Q: The target is a bacterial DUF6429 domain-containing protein: MEEKIKELTLLLMYLTSFTERGYDVKKAWKGYDFDIMNNLDEQGFINSGRNRNKSVVITEDGEKYAEELIKKYGVEQ

The starting antibody Fv, numbered sequentially along each chain, is: VH: EVQLVESGGGLVQPGGSLRLSCAASGFELEYYSLNWVRQAPGKGLEWVSWISTNGKKMYYADSVKGRFTISRDNAKNSLSLQMNSLRDEDTAVYYCARGLRSAYSKSREVWGQGTTVTVSS VL: DIQMTQSPSSVSASVGDRVTITCRASQGIDSWLAWYQQKPGKAPKFLIYAASSLASGVPSRFSGSGSGTDFTLTISSLQPEDFATYYCLQYHSHPLTFGGGTKVEIK

Predicted starting complex, target first:
């Protein structure tokens, strides 16, 4: 697995993230490569939860890493 | 209302054990990583332990490694700290907290009011 | 582990004074530093995250700066409610580590 593809996947999830009404957390839709999503979950950057939801939570660690990736890849905000 | 409430503090002799609990209300604990932070009387803040949102990763301060175990039960909306082999220097107010690693959200940080642990001969 | 050296340990100041508190990390932590205020008998209050971003409801007289290893909290004009102990926290790497604290006292 290429490290850059994993990084860009998390970054894309972050940049397209949304919040649910009543909660102060960033979420992303499932639908990226399964092995990448599992790796991000194992590293603690996302949380797929206990149910078969169509979305995942981007964790505090995931948000922090995504902000670093914004700088690394020169994404203007 | 978003709230964290610690319990289980008390007086214990050196070498003893104690289990602290932290109950969350007004939010789902499952979405947040969680921390224990302690403060000895008249001293500064010391981070103790952290647990990931799904409970698969845990970290500990060197001063408590091998003696303390952090755990969470997301279904019961609770966090725990099992403290074994207690020492005089473990005497402190213990806080549970969420949001200490915030990269972006100003509203995510929540602290409990603390529970007091006294380790005394 | 990343050591946080906070200075000074205490400062005596008057209302209206400018107060500067520093934290130095033993290795680079980018901008992953937070500042907290604590009054006796209370839980810490979140002031600043990501080195320079003010938490909600924090007065604009508080500001944070720095990146890498050297960080500063500044109170531009000290108010009576600002007499408290201030802590930095690095959250770049586990284990998380607090600075030793700075007590701001009435002169």
């Amino acid at each position: 697995m290429e490290e850059k593809i994993k990084e860009l996947t998390l970054l894309l999830m972050y940049l397209t993230s949304f919040t649910e009404r009543g909660y102060d957390v960033k979420k992303a839709w499932k639908g990226y490569d399964f092995d990448i999503m599992n790796n991000l979950d194992e590293q603690g950057f996302i949380n797929s939860g206990r149910n078969r939801n169509k979305s995942v939570v981007i964790t505090e660690d995931g948000e922090k890493y995504a902000e670093e990736l914004i700088k690394k890849y020169g994404v203007e905000q | 209302e978003v709230q964290l409430v610690e319990s289980g503090g008390g007086l214990v002799q050196p070498g003893g054990s104690l289990r602290l609990s932290c109950a969350a209300s007004g939010f789902e604990l499952e979405y947040y990583s969680l921390n224990w932070v302690r403060q000895a009387p008249g001293k500064g803040l010391e981070w103790v332990s952290w647990i990931s949102t799904n409970g698969k990763k845990m970290y500990y301060a060197d001063s408590v490694k091998g003696r303390f175990t952090i755990s969470r039960d997301n279904a019961k909306n609770s966090l725990s700290l099992q403290m074994n082999s207690l020492r005089d220097e473990d005497t402190a107010v213990y806080y549970c907290a969420r949001g200490l690693r915030s990269a972006y959200s100003k509203s995510r940080e929540v602290w409990g009011q603390g529970t007091t642990v006294t380790v005394s001969s | 582990d990343i050591q946080m050296t906070q200075s000074p340990s205490s400062v005596s100041a008057s209302v209206g004074d400018r107060v500067t508190i520093t934290c130095r990390a033993s290795q680079g932590i980018d901008s992953w530093l937070a500042w907290y205020q604590q009054k006796p008998g209370k839980a810490p209050k979140f002031l600043i995250y990501a080195a320079s971003s003010l938490a909600s409801g924090v007065p604009s007289r508080f500001s944070g700066s720095g990146s890498g290893t050297d960080f500063t909290l500044t109170i531009s004009s000290l108010q009576p409610e600002d007499f408290a102990t201030y802590y930095c926290l690095q959250y770049h790497s586990h284990p998380l580590t607090f600075g030793g604290g700075t007590k701001v006292e009435i002169k």

A: All structures and changes in binding here are computed predictions, unconfirmed by measurement.

Q: The first trial swaps heavy Gly99 to Asn and Arg108 to Leu. What happens?

A: Heavy Gly99's backbone hydrogen-bonds to target Glu60, while heavy Arg108 engages target Asp24 and Glu63. The modelled interaction gets much weaker, and no reliable pose emerges. Crowding near target Glu60 or a lost salt bridge could be responsible.

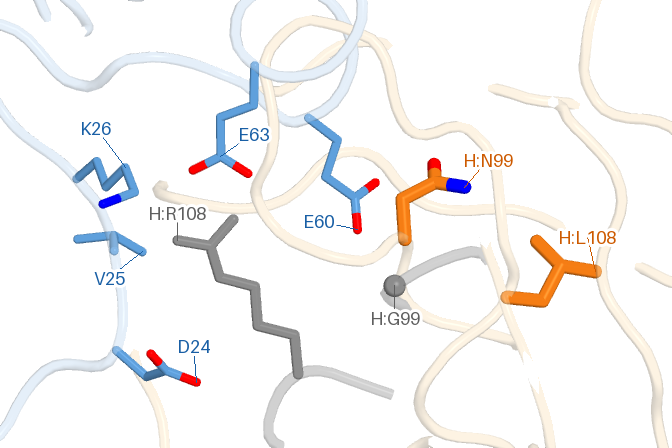
Heavy Gly99 to Asn and Arg108 to Leu, overlaid on the earlier pose, with old side chains gray, new ones orange, and target residues including Asp24, Glu60 and Glu63 blue. Each close-up shows one of several predicted models, with close polar atoms joined by dashes; the discussion ignores those that don't recur across predictions.

Q: What about heavy Tyr32 to Phe and Thr53 to Ser, with light Ser31 to Asn and Trp32 to Glu?

A: Heavy Tyr32 touches target Val25, and heavy Thr53 target Asn47 and Thr59. Light Ser31 grazes target Lys71, and light Trp32 covers target Lys64, Glu67 and Glu68. The modelled interface improves, making this the current lead. In a shifted pose, heavy Ser53 hydrogen-bonds to target Gly44 and Asp61, and light Glu32 forms salt bridges with target Lys64 and Lys71. These polar contacts may help, though no swap is isolated.

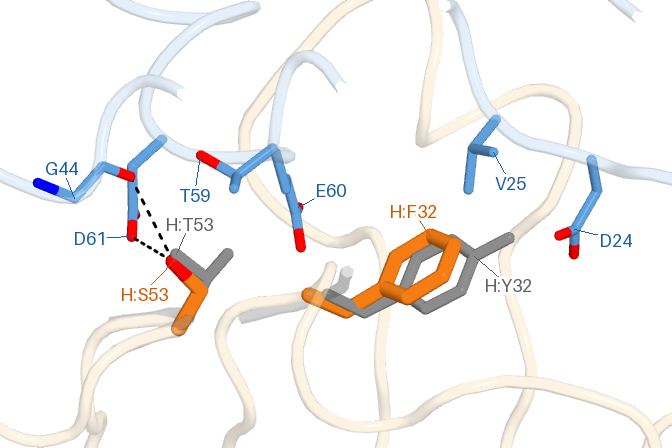
Heavy Thr53 to Ser and Tyr32 to Phe in the new pose, near target Val25, Gly44 and Asp61.

Q: And heavy Phe32 to Tyr with Ala103 to Leu?

A: Heavy Phe32 rests on target Val25; heavy Ala103 has no stable contact. The modelled interaction gets weaker. Heavy Leu103 reaches target Glu63, but the pose moves and heavy Tyr31 loses its backbone bond to target Glu60, perhaps outweighing the added packing.

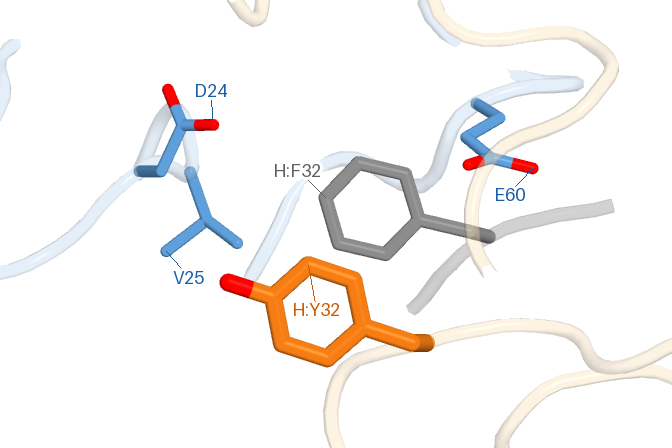
Heavy Phe32 to Tyr beside target Asp24, Val25 and Glu60.

Q: How do heavy Gly99 to Phe, Leu100 to Arg, Ser102 to Arg and Arg108 to Lys fare?

A: The first three lie against or near target Glu60, and heavy Arg108 holds target Asp24. The modelled interface deteriorates sharply, with no dependable placement. Despite the acidic surroundings, these larger side chains may simply not fit.

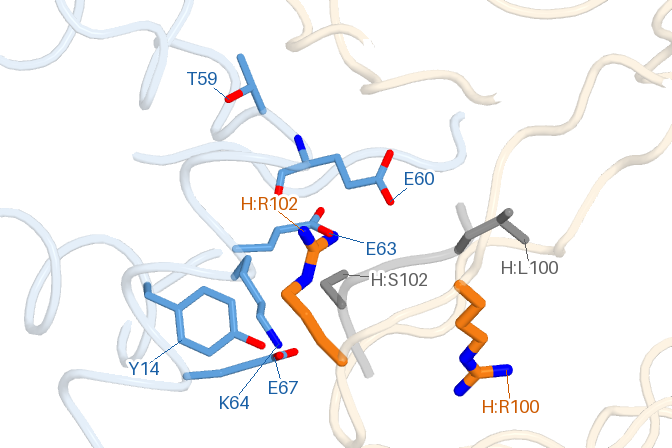
Heavy Leu100 to Arg and Ser102 to Arg, overlaid on the earlier pose near target Glu60 and Glu63.

Q: What follows from heavy Phe32 to Tyr, Met58 to Thr and Tyr104 to Asp, plus light Asp30 to Ser?

A: Heavy Phe32 and Tyr104 touch target Val25 and Lys26 respectively, heavy Met58 makes no lasting contact, and light Asp30 pairs with target Lys71. The modelled interaction weakens. That salt bridge disappears, and heavy Asp104 only brushes target Glu63. Trading aromatic packing for an acid beside another acid probably contributes.

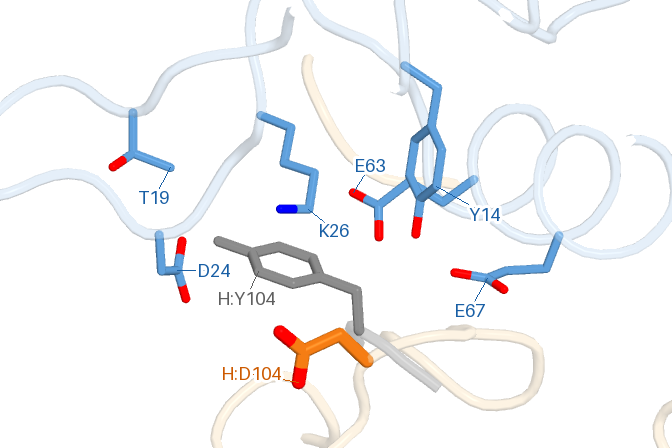
Heavy Tyr104 to Asp with target Lys26, Glu63 and Glu67.

Q: Suppose the swaps are heavy Leu100 to His and Tyr104 to Gln?

A: Heavy Leu100 skims target Glu60, and heavy Tyr104 leans on target Lys26. The modelled interaction becomes far weaker. Without a trustworthy pose, the contacts cannot explain why.

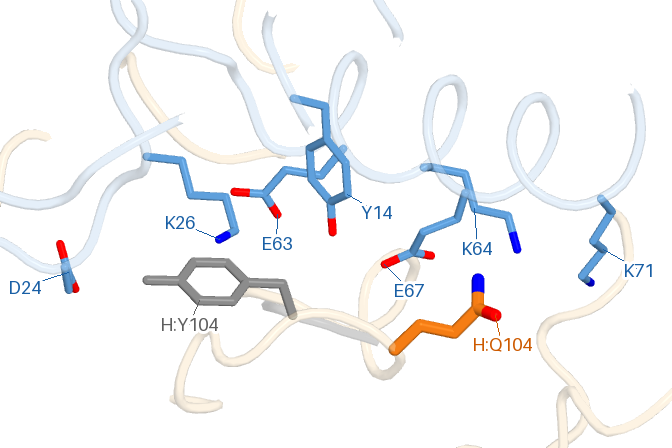
Heavy Tyr104 to Gln, overlaid on the earlier pose near target Lys26 and Glu63.

Q: And heavy Tyr104 to Gln alongside Phe27 to Asn, Lys56 to Asn and Ser105 to Lys?

A: Heavy Tyr104 meets target Lys26, heavy Lys56 and Ser105 graze target Glu42 and Glu63 respectively, and heavy Phe27 has no steady partner. The modelled interface deteriorates. Heavy Gln104 hydrogen-bonds to target Glu67, but heavy Lys105 approaches target Lys26, and heavy Ser53 loses hydrogen bonds. Charge repulsion is one plausible cost.

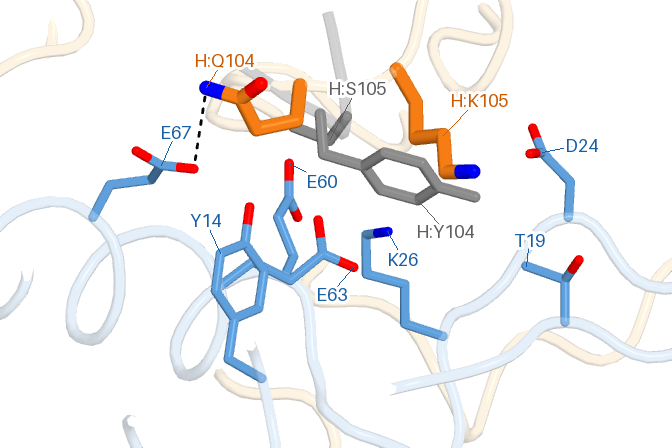
Heavy Tyr104 to Gln and Ser105 to Lys near target Lys26 and Glu67.

Q: What do heavy Trp50 to Tyr and Arg98 to Asn do?

A: Heavy Trp50 just reaches target Asp61, and heavy Arg98 forms a salt bridge with target Asp24. The modelled interaction gets much weaker, leaving the pose uncertain. Losing that charge pair, or support for the loops, may be the cause.

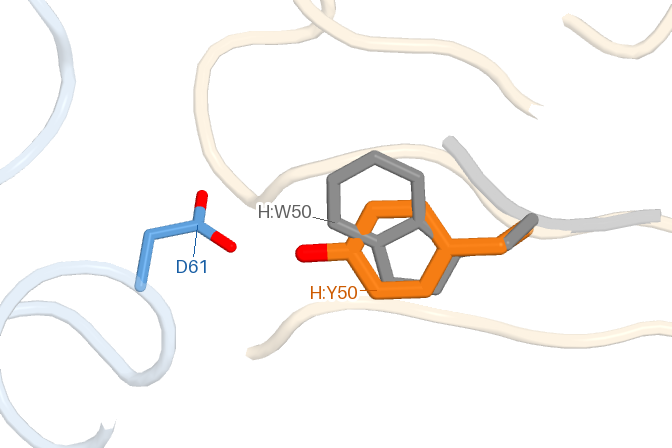
Heavy Trp50 to Tyr, overlaid on the earlier pose beside target Asp61.

Q: How about heavy Ser52 to Asn and Arg101 to Leu?

A: Heavy Ser52 brushes target Asp61, and heavy Arg101 presses against the similarly charged target Lys64. The modelled interaction gets stronger, and both swaps join the current lead. Heavy Leu101 packs against target Glu60 and Lys64, its backbone bonding to the former, while heavy Asn52 makes only glancing contacts. Leucine plausibly removes repulsion while fitting the hydrocarbon stems of those charged side chains.

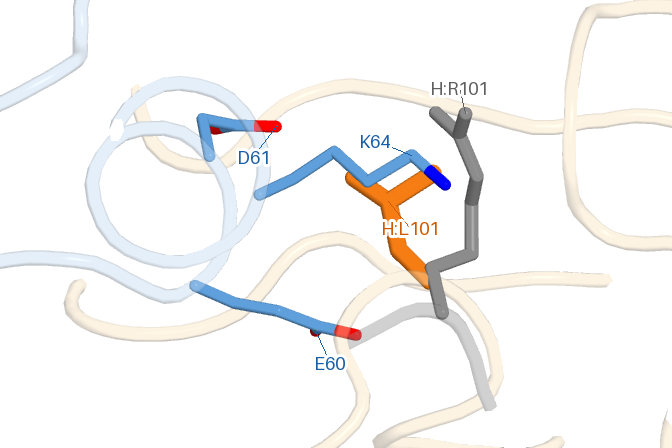
Heavy Arg101 to Leu among target Glu60, Asp61 and Lys64.

Q: What comes of heavy Ser33 to His, Trp50 to Asn and Arg108 to Lys, with light Glu32 to Lys?

A: The heavy residues contact target Glu60, Asp61 (faintly) and Asp24 respectively; light Glu32 pairs with target Lys64 and Lys71. The modelled interface deteriorates greatly, and no credible pose remains. Histidine may crowd serine's hydrogen-bonding site, and the reversed charge could repel the target lysines.

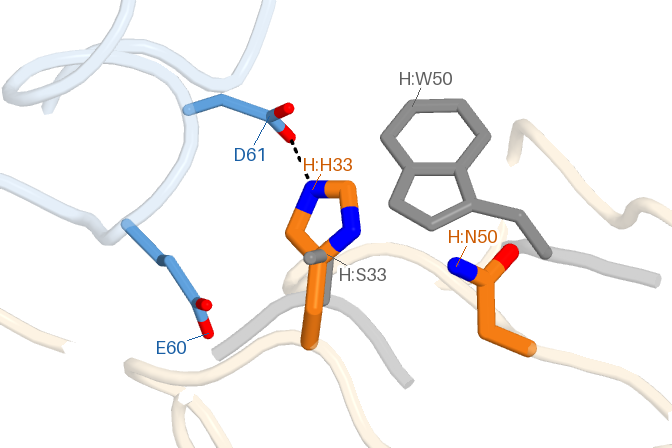
Heavy Ser33 to His and Trp50 to Asn with target Glu60 and Asp61.

Q: And heavy Tyr31 to Asn with Leu101 to Arg?

A: Heavy Tyr31 lies across target Val25, Asn47 and Val57, and heavy Leu101 across target Glu60 and Lys64. The result is a far weaker modelled interaction. Heavy Asn31 hydrogen-bonds to target Asn47 but leaves Val25. Heavy Arg101 gains a salt bridge to target Asp61 but again abuts Lys64. The new polar contacts apparently cannot offset lost packing and renewed repulsion.

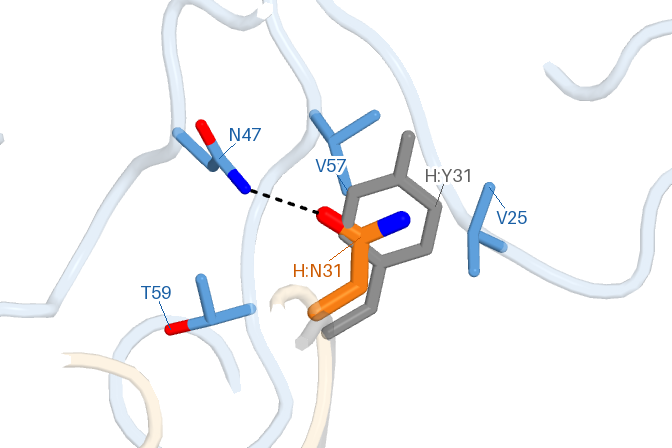
Heavy Tyr31 to Asn near target Val25, Asn47 and Val57.

Q: What happens with heavy Glu109 to Asn and light Glu32 to Trp?

A: Heavy Glu109 has no stable target contact. Light Glu32 bridges target Lys64 and Lys71 but sits near acidic Glu67. The modelled interface improves, so this becomes the current lead. Light Trp32 covers target Lys64, Glu67 and Glu68; hydrogen bonds form from light Asn31 to target Lys71 and heavy Tyr104 to target Glu63. Broad packing may suit this mixed-charge helix, though removing either acid could also help.

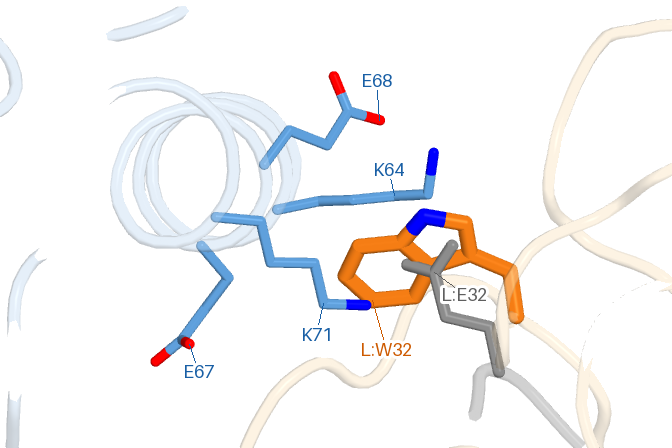
Light Glu32 to Trp against target Lys64, Glu67, Glu68 and Lys71.

Q: How does heavy Tyr104 to Arg fare with light Trp32 to Tyr?

A: Heavy Tyr104 contacts target Lys26 and Glu63, and light Trp32 covers that helix. The modelled interaction gets weaker. Heavy Arg104 bonds to target Tyr14 and Glu67 but nears Lys26, while light Tyr32 loses target Glu67. Repulsion and a smaller ring may both matter.

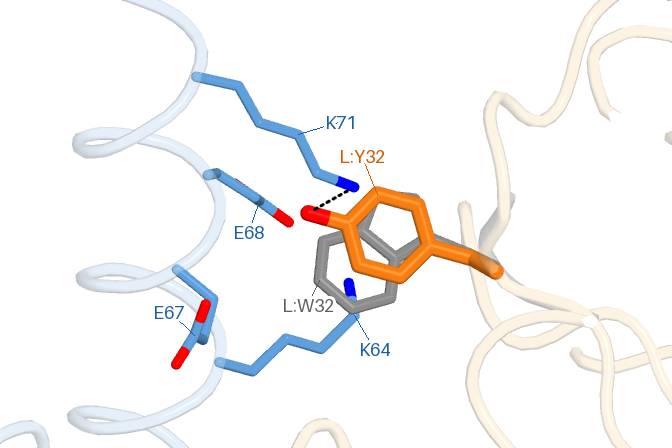
Light Trp32 to Tyr beside target Lys64, Glu67 and Glu68.

Q: And light Trp32 to Tyr with heavy Leu101 to Gly?

A: Both existing residues pack against target Lys64 and its neighbors. The modelled interface deteriorates severely. Heavy Gly101 has no lasting contact, light Tyr32 merely skims the helix, and backbone bonds to target Glu60 and Lys64 vanish. Glycine probably leaves a gap and loosens the loop.

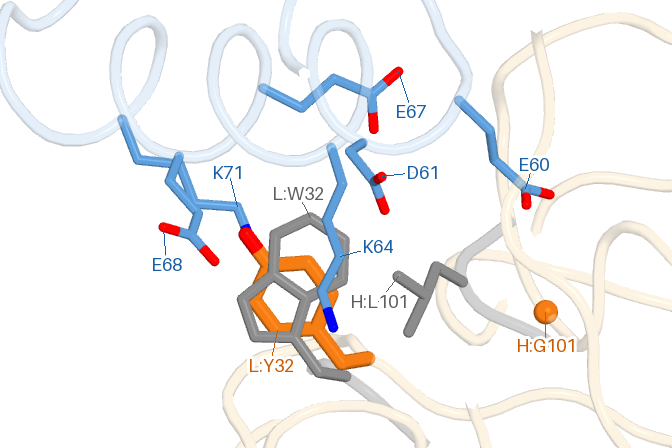
Light Trp32 to Tyr and heavy Leu101 to Gly around target Glu60 and Lys64.

Q: What about heavy Tyr31 to Asn and Tyr104 to Asn?

A: The first ring covers target Val25, Asn47 and Val57, the second target Lys26 and Glu63. The modelled interaction weakens. Heavy Asn31 keeps much the same partners, but heavy Asn104 only grazes target Tyr14 and Glu67, suggesting that lost aromatic surface matters.

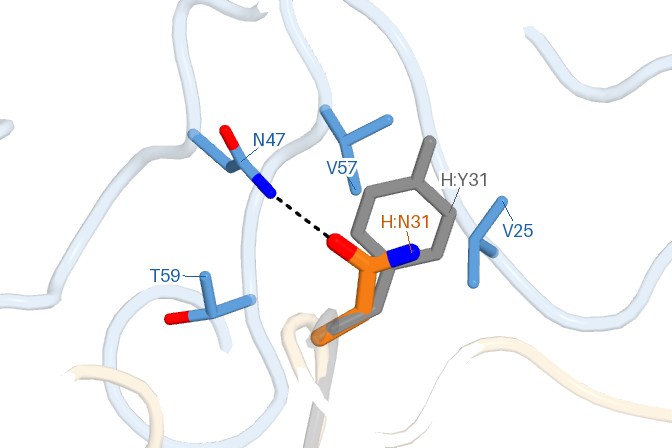
Heavy Tyr31 to Asn with target Val25, Asn47 and Val57.

Q: Where do heavy Tyr31 to Met, Ser53 to Asn, Leu101 to Asn and Ala103 to Asn take things?

A: Heavy Tyr31 covers the target's Val25 patch, heavy Ser53 meets target Gly44 and Thr59, and heavy Leu101 target Glu60 and Lys64; heavy Ala103 lacks a steady partner. The modelled interaction gets far weaker. The first three positions retain only packing on target Val57, Thr59 and Glu60 respectively. Losing backbone bonds around target Glu60 is a likely reason.

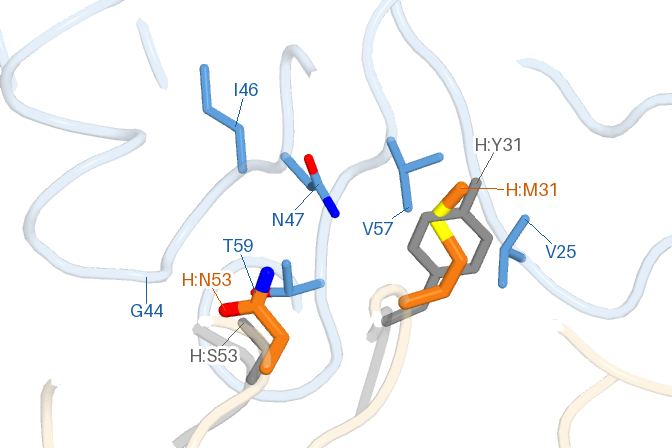
Heavy Tyr31 to Met and Ser53 to Asn near target Gly44, Val57 and Thr59.

Q: And heavy Tyr31 to Trp, Asn54 to Phe and Tyr104 to Phe, plus light Asn31 to Leu?

A: In that order, these hydrogen-bond to the target at Glu60's backbone, the Asp41 and Glu42 backbones, Glu63, and Lys71. The modelled interface deteriorates sharply, with no reliable pose. Removing polar groups while adding bulk may be responsible.

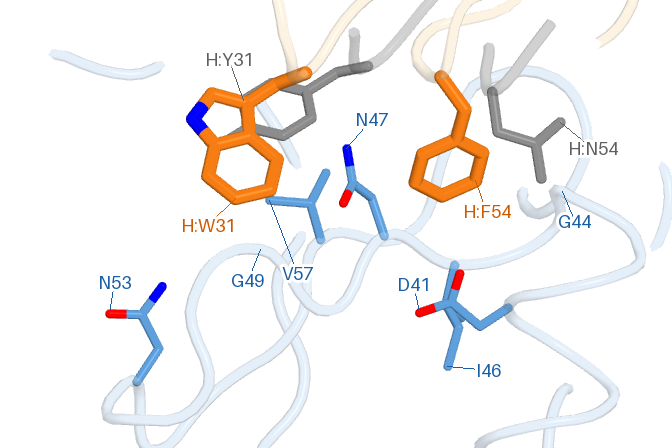
Heavy Tyr31 to Trp and Asn54 to Phe with target Asp41, Asn47 and Val57.

Q: What do heavy Ala103 to Arg and light Asn31 to Tyr do?

A: Heavy Ala103 has no stable contact, while light Asn31 hydrogen-bonds to target Lys71. The modelled interaction becomes much weaker. Both replacements only brush the target, and that bond disappears, as do heavy Leu101's packing on target Lys64 and heavy Tyr104's bond to target Glu63. The added bulk may displace its neighbors.

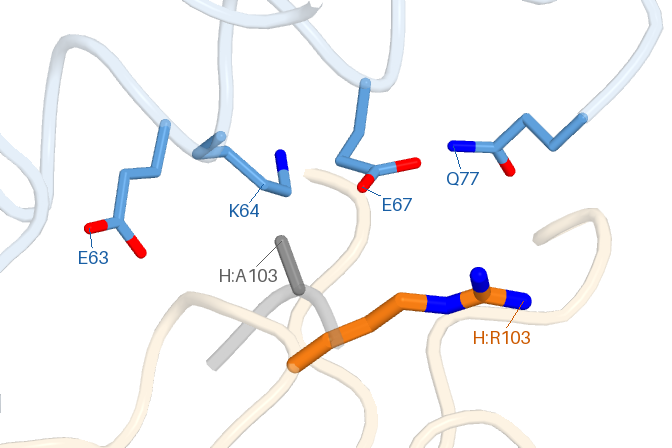
Heavy Ala103 to Arg near target Glu63, Lys64 and Glu67.

Q: Which design is best overall?

A: The current lead, whose modelled interaction is far stronger than the start's. It carries heavy Tyr32 to Phe, Ser52 to Asn, Thr53 to Ser, Arg101 to Leu and Glu109 to Asn, plus light Ser31 to Asn: VH: EVQLVESGGGLVQPGGSLRLSCAASGFELEYFSLNWVRQAPGKGLEWVSWINSNGKKMYYADSVKGRFTISRDNAKNSLSLQMNSLRDEDTAVYYCARGLLSAYSKSRNVWGQGTTVTVSS VL: DIQMTQSPSSVSASVGDRVTITCRASQGIDNWLAWYQQKPGKAPKFLIYAASSLASGVPSRFSGSGSGTDFTLTISSLQPEDFATYYCLQYHSHPLTFGGGTKVEIK

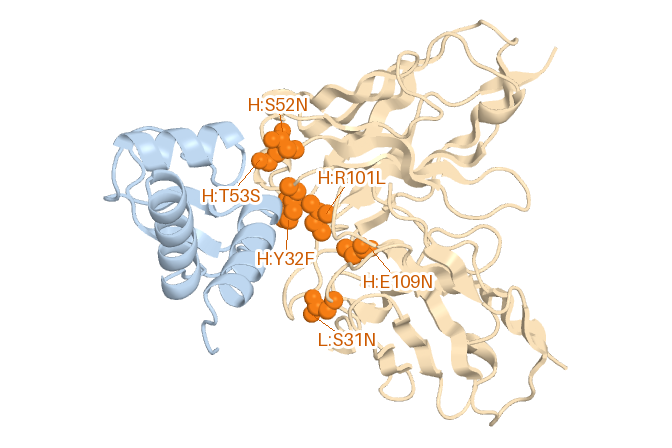
The final complex, with the target pale blue, the binder pale orange and side chains differing from the start as orange spheres.

Q: So what does this target want from a binder?

A: Swaps always come in groups, so individual preferences are inferred. The predictions favor hydrogen bonds around target Glu60, from the backbones of heavy Tyr31, Ser33, Leu100 and Leu101 and that serine's small side chain. They favor uncharged packing around target Lys64, from heavy Leu101 and light Trp32, and tyrosines at heavy 31 and 104, against target Val25 and Lys26 respectively. Heavy Arg108 supplies positive charge for target Asp24 and Glu63. Compact polar residues suit the edges: heavy Ser53 and Asn54 against the target backbone, and light Asn31 at target Lys71.

The predictions disfavor positive charges beside target Lys26 or Lys64, shrinking the main packing residues, and adding bulk at heavy 33, 99 or 103. Although this surface is rich in acids, a new salt bridge does not reliably make up for lost fit.